# Reshaping a minibinder against an XRE-family helix-turn-helix domain

The target was the helix-turn-helix domain of an XRE-family DNA-binding transcriptional regulator from Paracoccaceae.

Target sequence: MDKPFADQASRILWHRALLQYTQDEYARRAGLKRAAINNYESGDFQIGLAAARALRKTYGLSLDFIYEGEVEALPMNLRKALLDKPIDR

Starting binder, 64 residues: SPLPGVSPQEVYRDYRRRIKELMDRLGLSREEQREANPAAEDLFIRLFGPRLAEIEAAQAAAAQ

The site combined the target's hydrophobic L49, L63 and Y67 with basic R53 and R56 and an acidic stretch comprising D64, E68, E70 and E72. The binder met it with two helices and a leading loop. All structures and binding effects described here were computed, not measured.

Each variant was built from and compared with the best design so far, called the incumbent. Replacements always refer to the binder.

## 1. E41I

In helix 2, E41 formed a salt bridge with target R56, lay against S62 and L63, and hydrogen-bonded to the backbone of L63 and D64, close to D64's like charge. Isoleucine reduced predicted binding, and the variant could not be placed reliably. The carboxylate's polar bonds probably outweighed any repulsion.

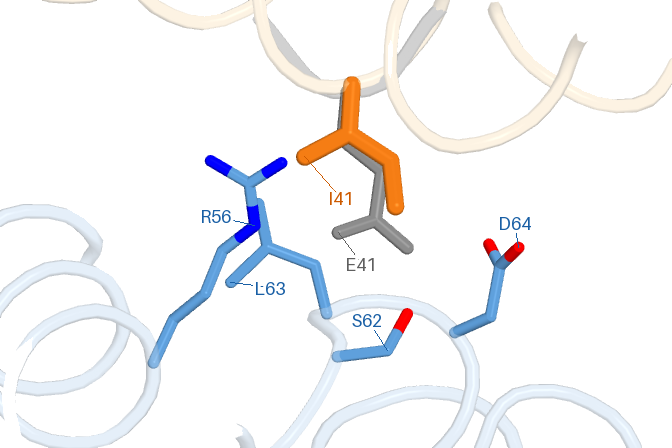
E41I beside target R56, S62, L63 and D64, with the old side chain gray, the new one orange and target residues blue. Throughout, dashed lines are the polar contacts of just the one model drawn; the text goes by what most predictions agree on, which may be fewer bonds.

## 2. L52V

L52, further along helix 2, only grazed target L49. With valine, predicted binding was essentially unchanged, and the incumbent stayed. Binder V52 and E56 both settled against target L49, but this added packing brought no evident benefit.

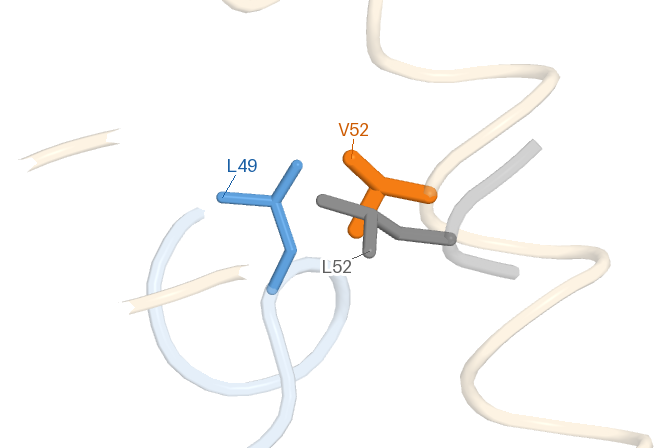
L52V beside target L49.

## 3. F44Q + I45L

In the middle of helix 2, F44 rested on target L49, and I45 on target R53, R56 and L63. The modelled interaction got weaker, and no dependable pose emerged. Glutamine may have removed useful hydrophobic cover, or leucine's different branching may have fitted poorly; the pair could not distinguish these explanations.

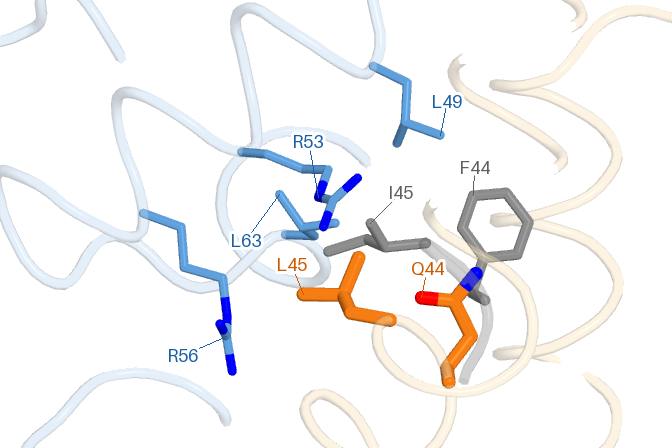
F44Q + I45L with target L49, R53, R56 and L63.

## 4. S7M + E56M

Loop residue S7 hydrogen-bonded to target Q46, while E56 in helix 2 brushed target G48, L49 and A50. The two methionines were predicted to diminish binding sharply. The resulting arrangement was uncertain. Losing polar groups at both ends of the interface was a plausible cause, though neither replacement could be blamed alone.

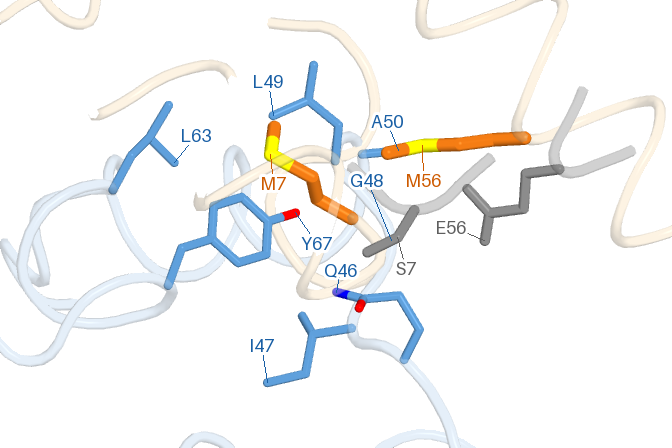
S7M + E56M laid onto the incumbent's pose, with target Q46, I47, G48, L49, A50, L63 and Y67.

## 5. A63L

A63, near the binder's C-terminus, had no lasting contact with the target. Leucine left predicted binding about the same and was not kept. It found no partner either, so its extra hydrophobic surface presumably went unused.

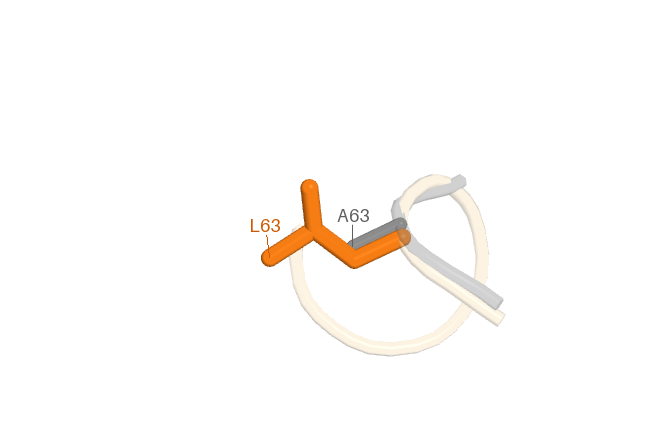
A63L, with no target residue near enough to draw.

## 6. A53E

A53 in helix 2 also lacked a steady partner. With glutamate, the modelled interaction got stronger, and this variant became the incumbent.

The new E53 lay against target A50 and R53 and formed a salt bridge with the arginine. One turn away, binder E56 gained packing against target L49 and a hydrogen bond to the A50 backbone. A medium-length side chain probably reached surface that alanine could not, helping to seat this end of the helix. How much the charge itself mattered was unclear.

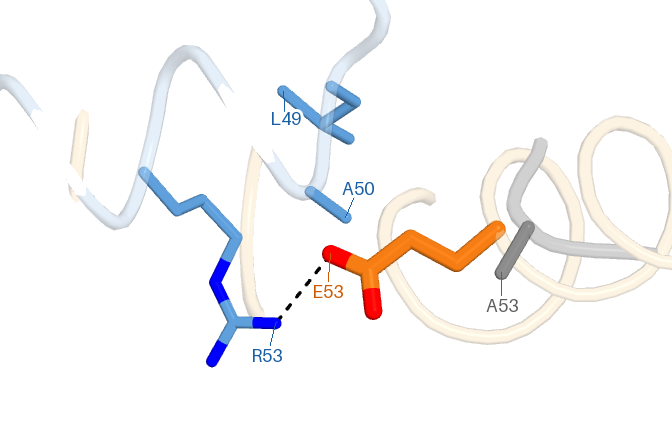
A53E with target L49, A50 and R53.

## 7. E53L + E56D

Binder E53 now engaged target A50 and R53, while E56 lay over target G48 and L49 and hydrogen-bonded to the backbone of L49 and A50. Predicted binding was reduced by the pair.

L53 touched only target A50. D56 retained target G48 and the A50 bond but lost L49, and binder I45 slipped off target R56. Aspartate's shorter reach may have contributed, though the effects were not separated.

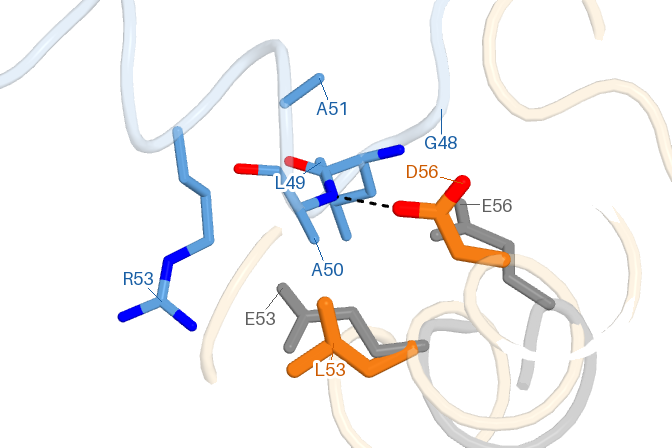
E53L + E56D with target G48, L49, A50, A51 and R53.

## 8. E56N

This variant changed only E56, the binder's link to the backbone of target L49 and A50. Asparagine was predicted to diminish binding. It made no persistent target contact, suggesting that glutamate's length and charge suited the backbone NH groups exposed where this target helix began.

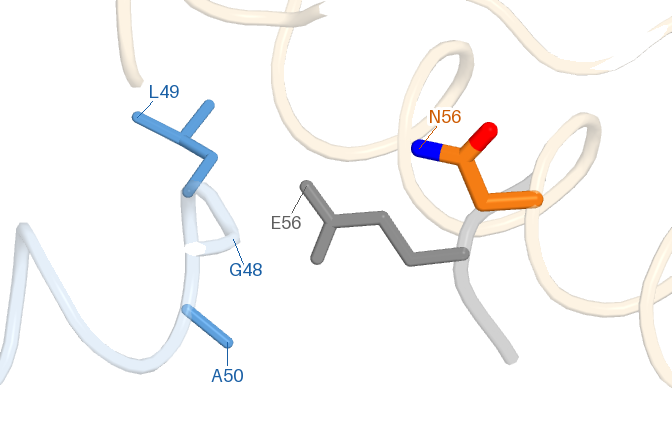
E56N with target G48, L49 and A50.

## 9. S7L + R34K

In the incumbent, S7 only skimmed target Q46, and R34 in helix 2 scarcely reached target E72. Together the replacements weakened the modelled interaction. Yet L7 nestled against target F5 and Q46, and K34 formed a salt bridge with E72. These apparently favorable contacts did not explain the loss.

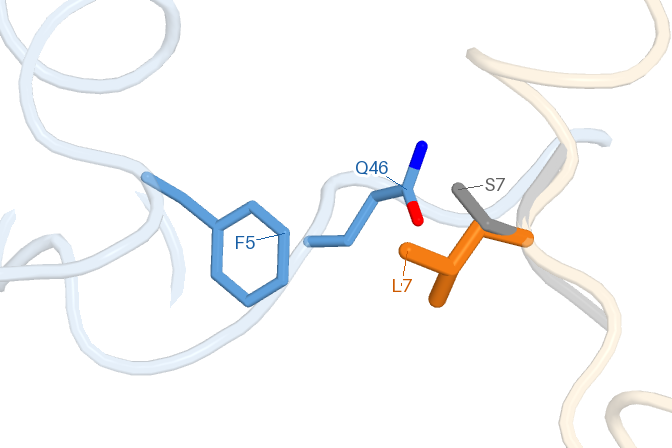
S7L with target F5 and Q46.

## 10. F44D

The ring of binder F44 covered target L49. Predicted binding fell steeply with aspartate, leaving no trustworthy pose. A short, charged side chain was probably a poor neighbor for leucine, since burying a carboxylate without a partner is costly. This agreed with the earlier variant containing F44Q.

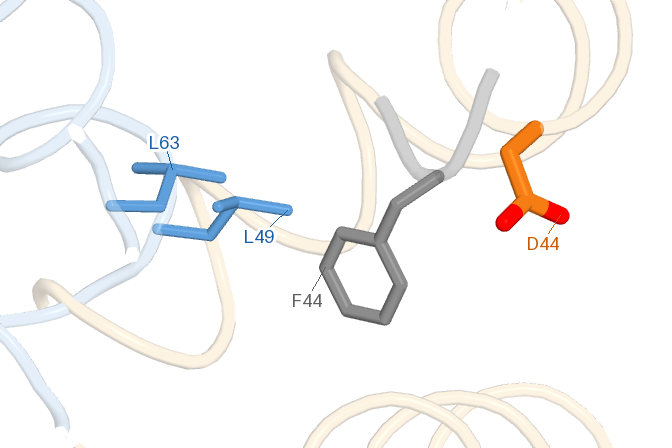
F44D laid onto the incumbent's pose, with target L49 and L63.

## 11. Y12F + N37V

Y12 in helix 1 sat against target L63, D64, Y67 and E68 and hydrogen-bonded to D64. N37 in helix 2 lightly touched target D64 and A73. The pair was predicted to boost binding and joined A53E in the incumbent.

F12 stayed against target L63, D64 and Y67 without the hydrogen bond, and V37 met target A73. Binder R16 and R34 gained packing against target D64 and E72, respectively. Shedding polar groups may have made this surface easier to bury, but neither replacement could take sole credit.

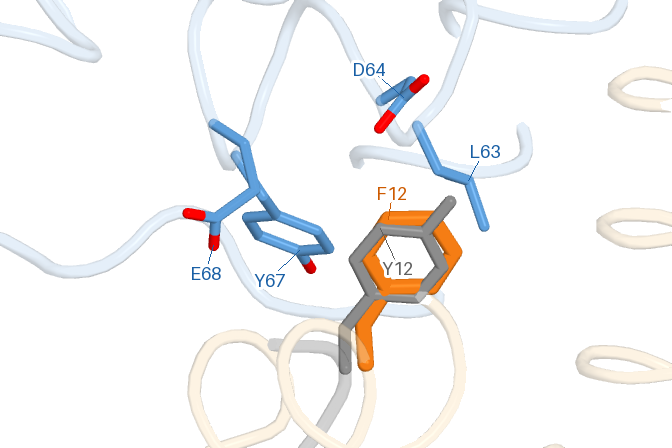
Y12F with target L63, D64, Y67 and E68.

## 12. R46E

Binder R46, in helix 2, had no regular target contact. Reversing its charge made little difference to predicted binding, so arginine remained. E46 was equally unengaged, although binder V37 gained contact with target D64. The position probably lay too far from the target for its charge to matter.

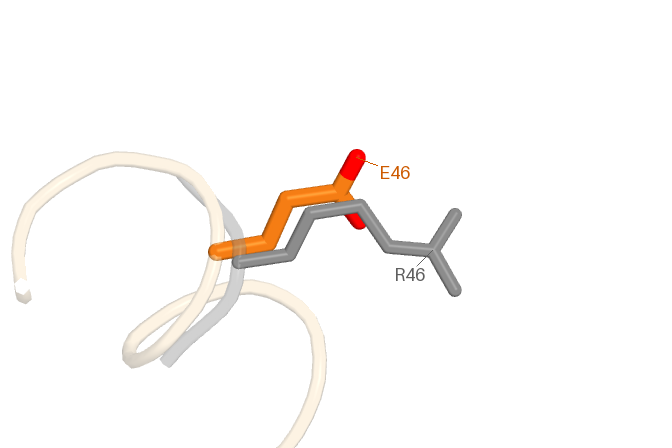
R46E, with no target residue within drawing range.

## 13. D42I

D42 in helix 2 formed a salt bridge with target R56. The modelled interaction became far weaker with isoleucine, and the binder's placement was unresolved. Binder D42, E41 and the backbone of P38 had all engaged that arginine, so a hydrocarbon side chain likely disrupted an important polar anchor.

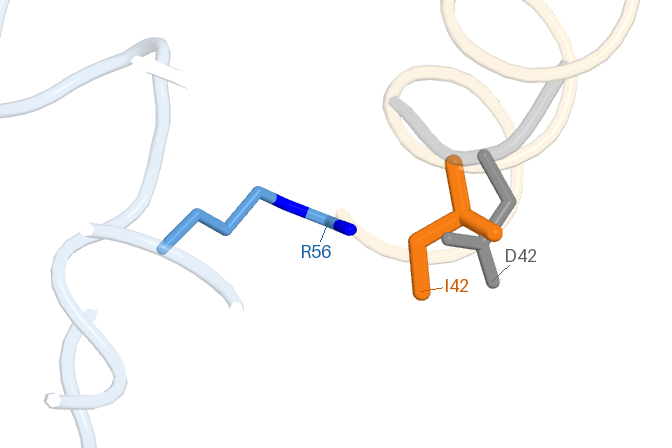
D42I laid onto the incumbent's pose, with target R56.

## 14. M23Q

M23 in helix 1 made no sustained contact with the target. Predicted binding improved with glutamine, which was carried forward alongside A53E, Y12F and N37V.

Q23 also stayed clear of the target. Elsewhere, binder S7 hydrogen-bonded to target Q46, K20 formed a salt bridge with target E70, and V37 met target D64. Binder R16 and I45 lost packing against target D64 and R56, respectively. A small shift in helix seating was possible, but no direct contact explained the gain.

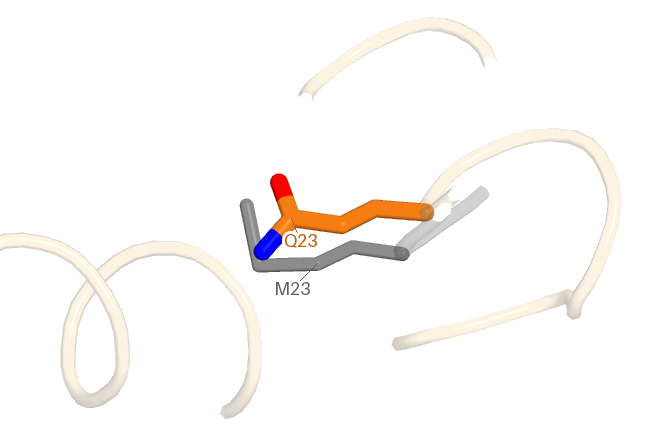
M23Q, with no target residue close enough to show.

## 15. E53W

Binder E53 lay against target L49, A50 and R53 and paired with the arginine's charge. Tryptophan reduced predicted binding. W53 still touched target A50 and R53, but lost L49 and the salt bridge. Its bulky, rigid ring may have fitted this patch less well than a smaller, flexible chain.

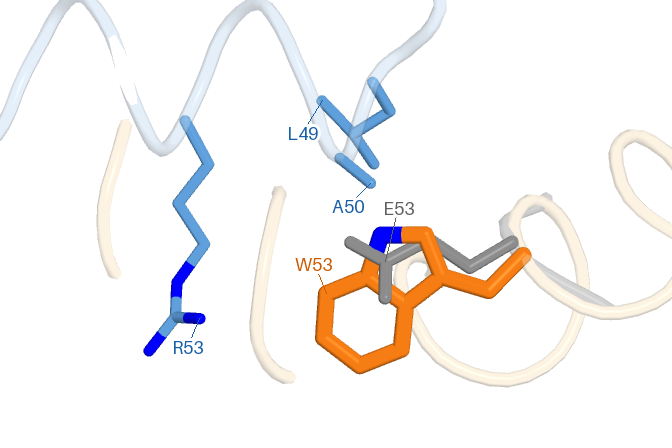
E53W with target L49, A50 and R53.

## 16. E53L

The same glutamate, with its packing and its salt bridge to target R53, was next replaced by leucine alone. Predicted binding held roughly level, and the incumbent kept E53.

L53 rested on target L49 and A50, while binder S7 lost its bond to target Q46 and F44 its contact with target L49. The salt bridge thus appeared dispensable when the side chain fitted well. This also pointed toward E56D as the liability in variant 7, although that background differed.

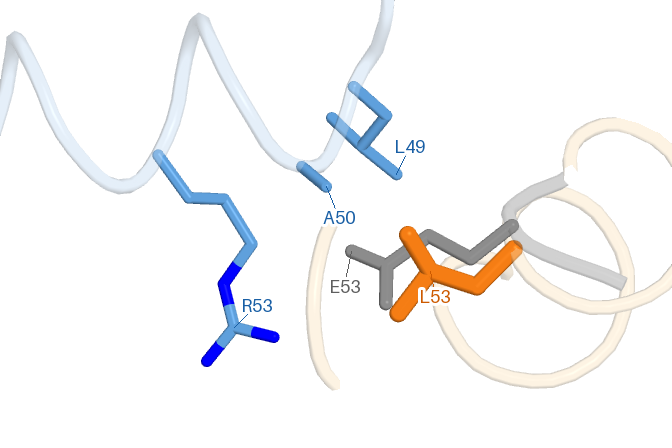
E53L with target L49, A50 and R53.

## 17. F12K + R13S

In helix 1, F12 pressed against target L63, D64 and Y67, and R13 lay along target E68 in a salt bridge. Predicted binding was greatly reduced, with no credible pose to inspect. Lysine probably put charge into a partly hydrophobic patch while serine removed an ion pair; their individual costs were unknown.

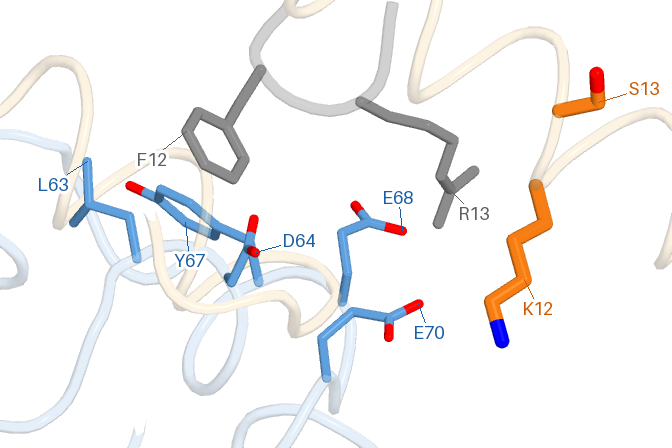
F12K + R13S laid onto the incumbent's pose, with target L63, D64, Y67, E68 and E70.

## 18. Q9Y + V37R

Q9 in helix 1 hydrogen-bonded to target Q8 and the backbone of Y67, also leaning on that tyrosine. Binder V37 touched target D64 and A73. The modelled interaction got weaker.

Y9 contacted target Q46, Y67 and E68, hydrogen-bonding to E68, while R37 kept target A73 and formed salt bridges with D64 and E70. Binder R16 and I45 regained packing. However, Q9's original bonds disappeared, and binder S7 and P8 lost their hold. The larger side chains may have displaced the start of helix 1.

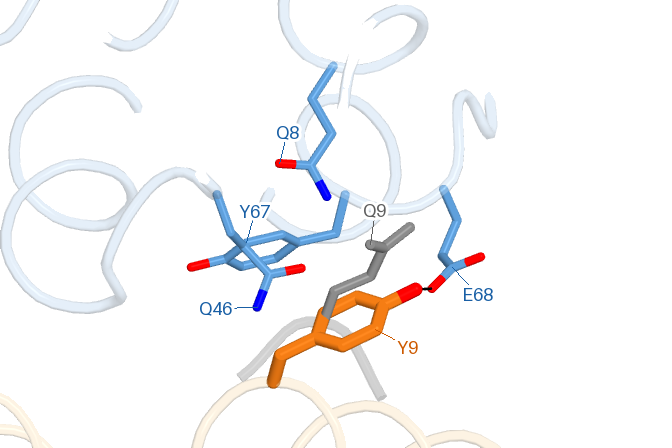
Q9Y with target Q8, Q46, Y67 and E68.

## 19. P8Q

P8, at the start of helix 1, rested against target Q46 and Y67. Glutamine was predicted to diminish binding. It reached instead to target G48 and L49 and bonded to the L49 backbone, the very contacts that binder E56 lost. It seemingly competed for an occupied spot while giving up proline's packing.

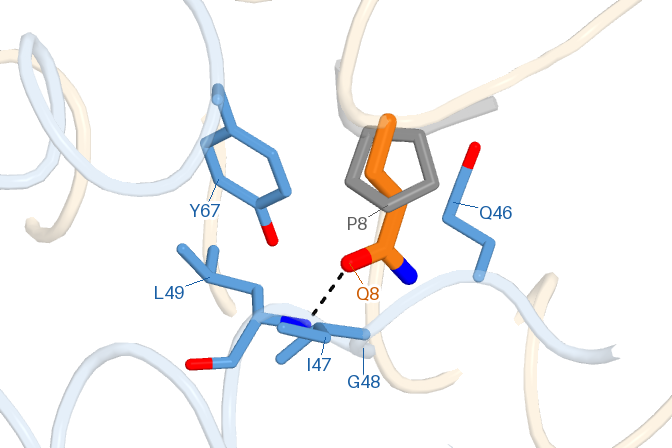
P8Q with target Q46, I47, G48, L49 and Y67.

## What this target wants from a binder

The best design was variant 14, carrying Y12F + M23Q + N37V + A53E. Its predicted binding was far stronger than the starting binder's, and its interface was modelled with confidence.

Final sequence: SPLPGVSPQEVFRDYRRRIKELQDRLGLSREEQREAVPAAEDLFIRLFGPRLEEIEAAQAAAAQ

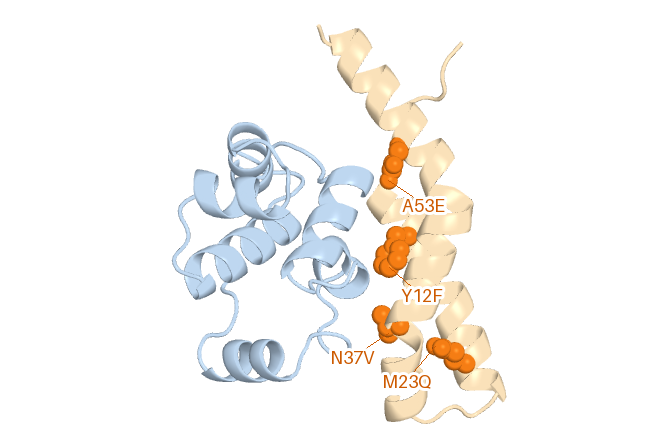
The final complex, with the target pale blue, the binder pale orange and side chains that differ from the start as orange spheres.

At the center, the predictions favored acidic binder residues at 41 and 42, facing target R56, with E41 also bonding to the target backbone. Around them they favored hydrophobic F12, F44 and I45 over target L49, L63 and Y67, and compact V37 against target A73. The evidence for positions 12, 37 and 45 came only from paired replacements.

Toward the end of helix 2, the models preferred glutamate at 56, reaching the target backbone at L49, and a medium-sized residue at 53, where glutamate and leucine fared similarly. In helix 1, the best design kept P8 and Q9 against target Y67, and R13, R16 and K20 opposite target E68, D64 and E70. Binder Q23 was favored without a steady contact of its own.

The predictions argued against hydrophobic replacements for the binder's central acids, an acid at 44, a shorter chain at 56, tryptophan at 53 and glutamine at 8. New contacts alone did not ensure better predicted binding, particularly when they came at the expense of existing ones.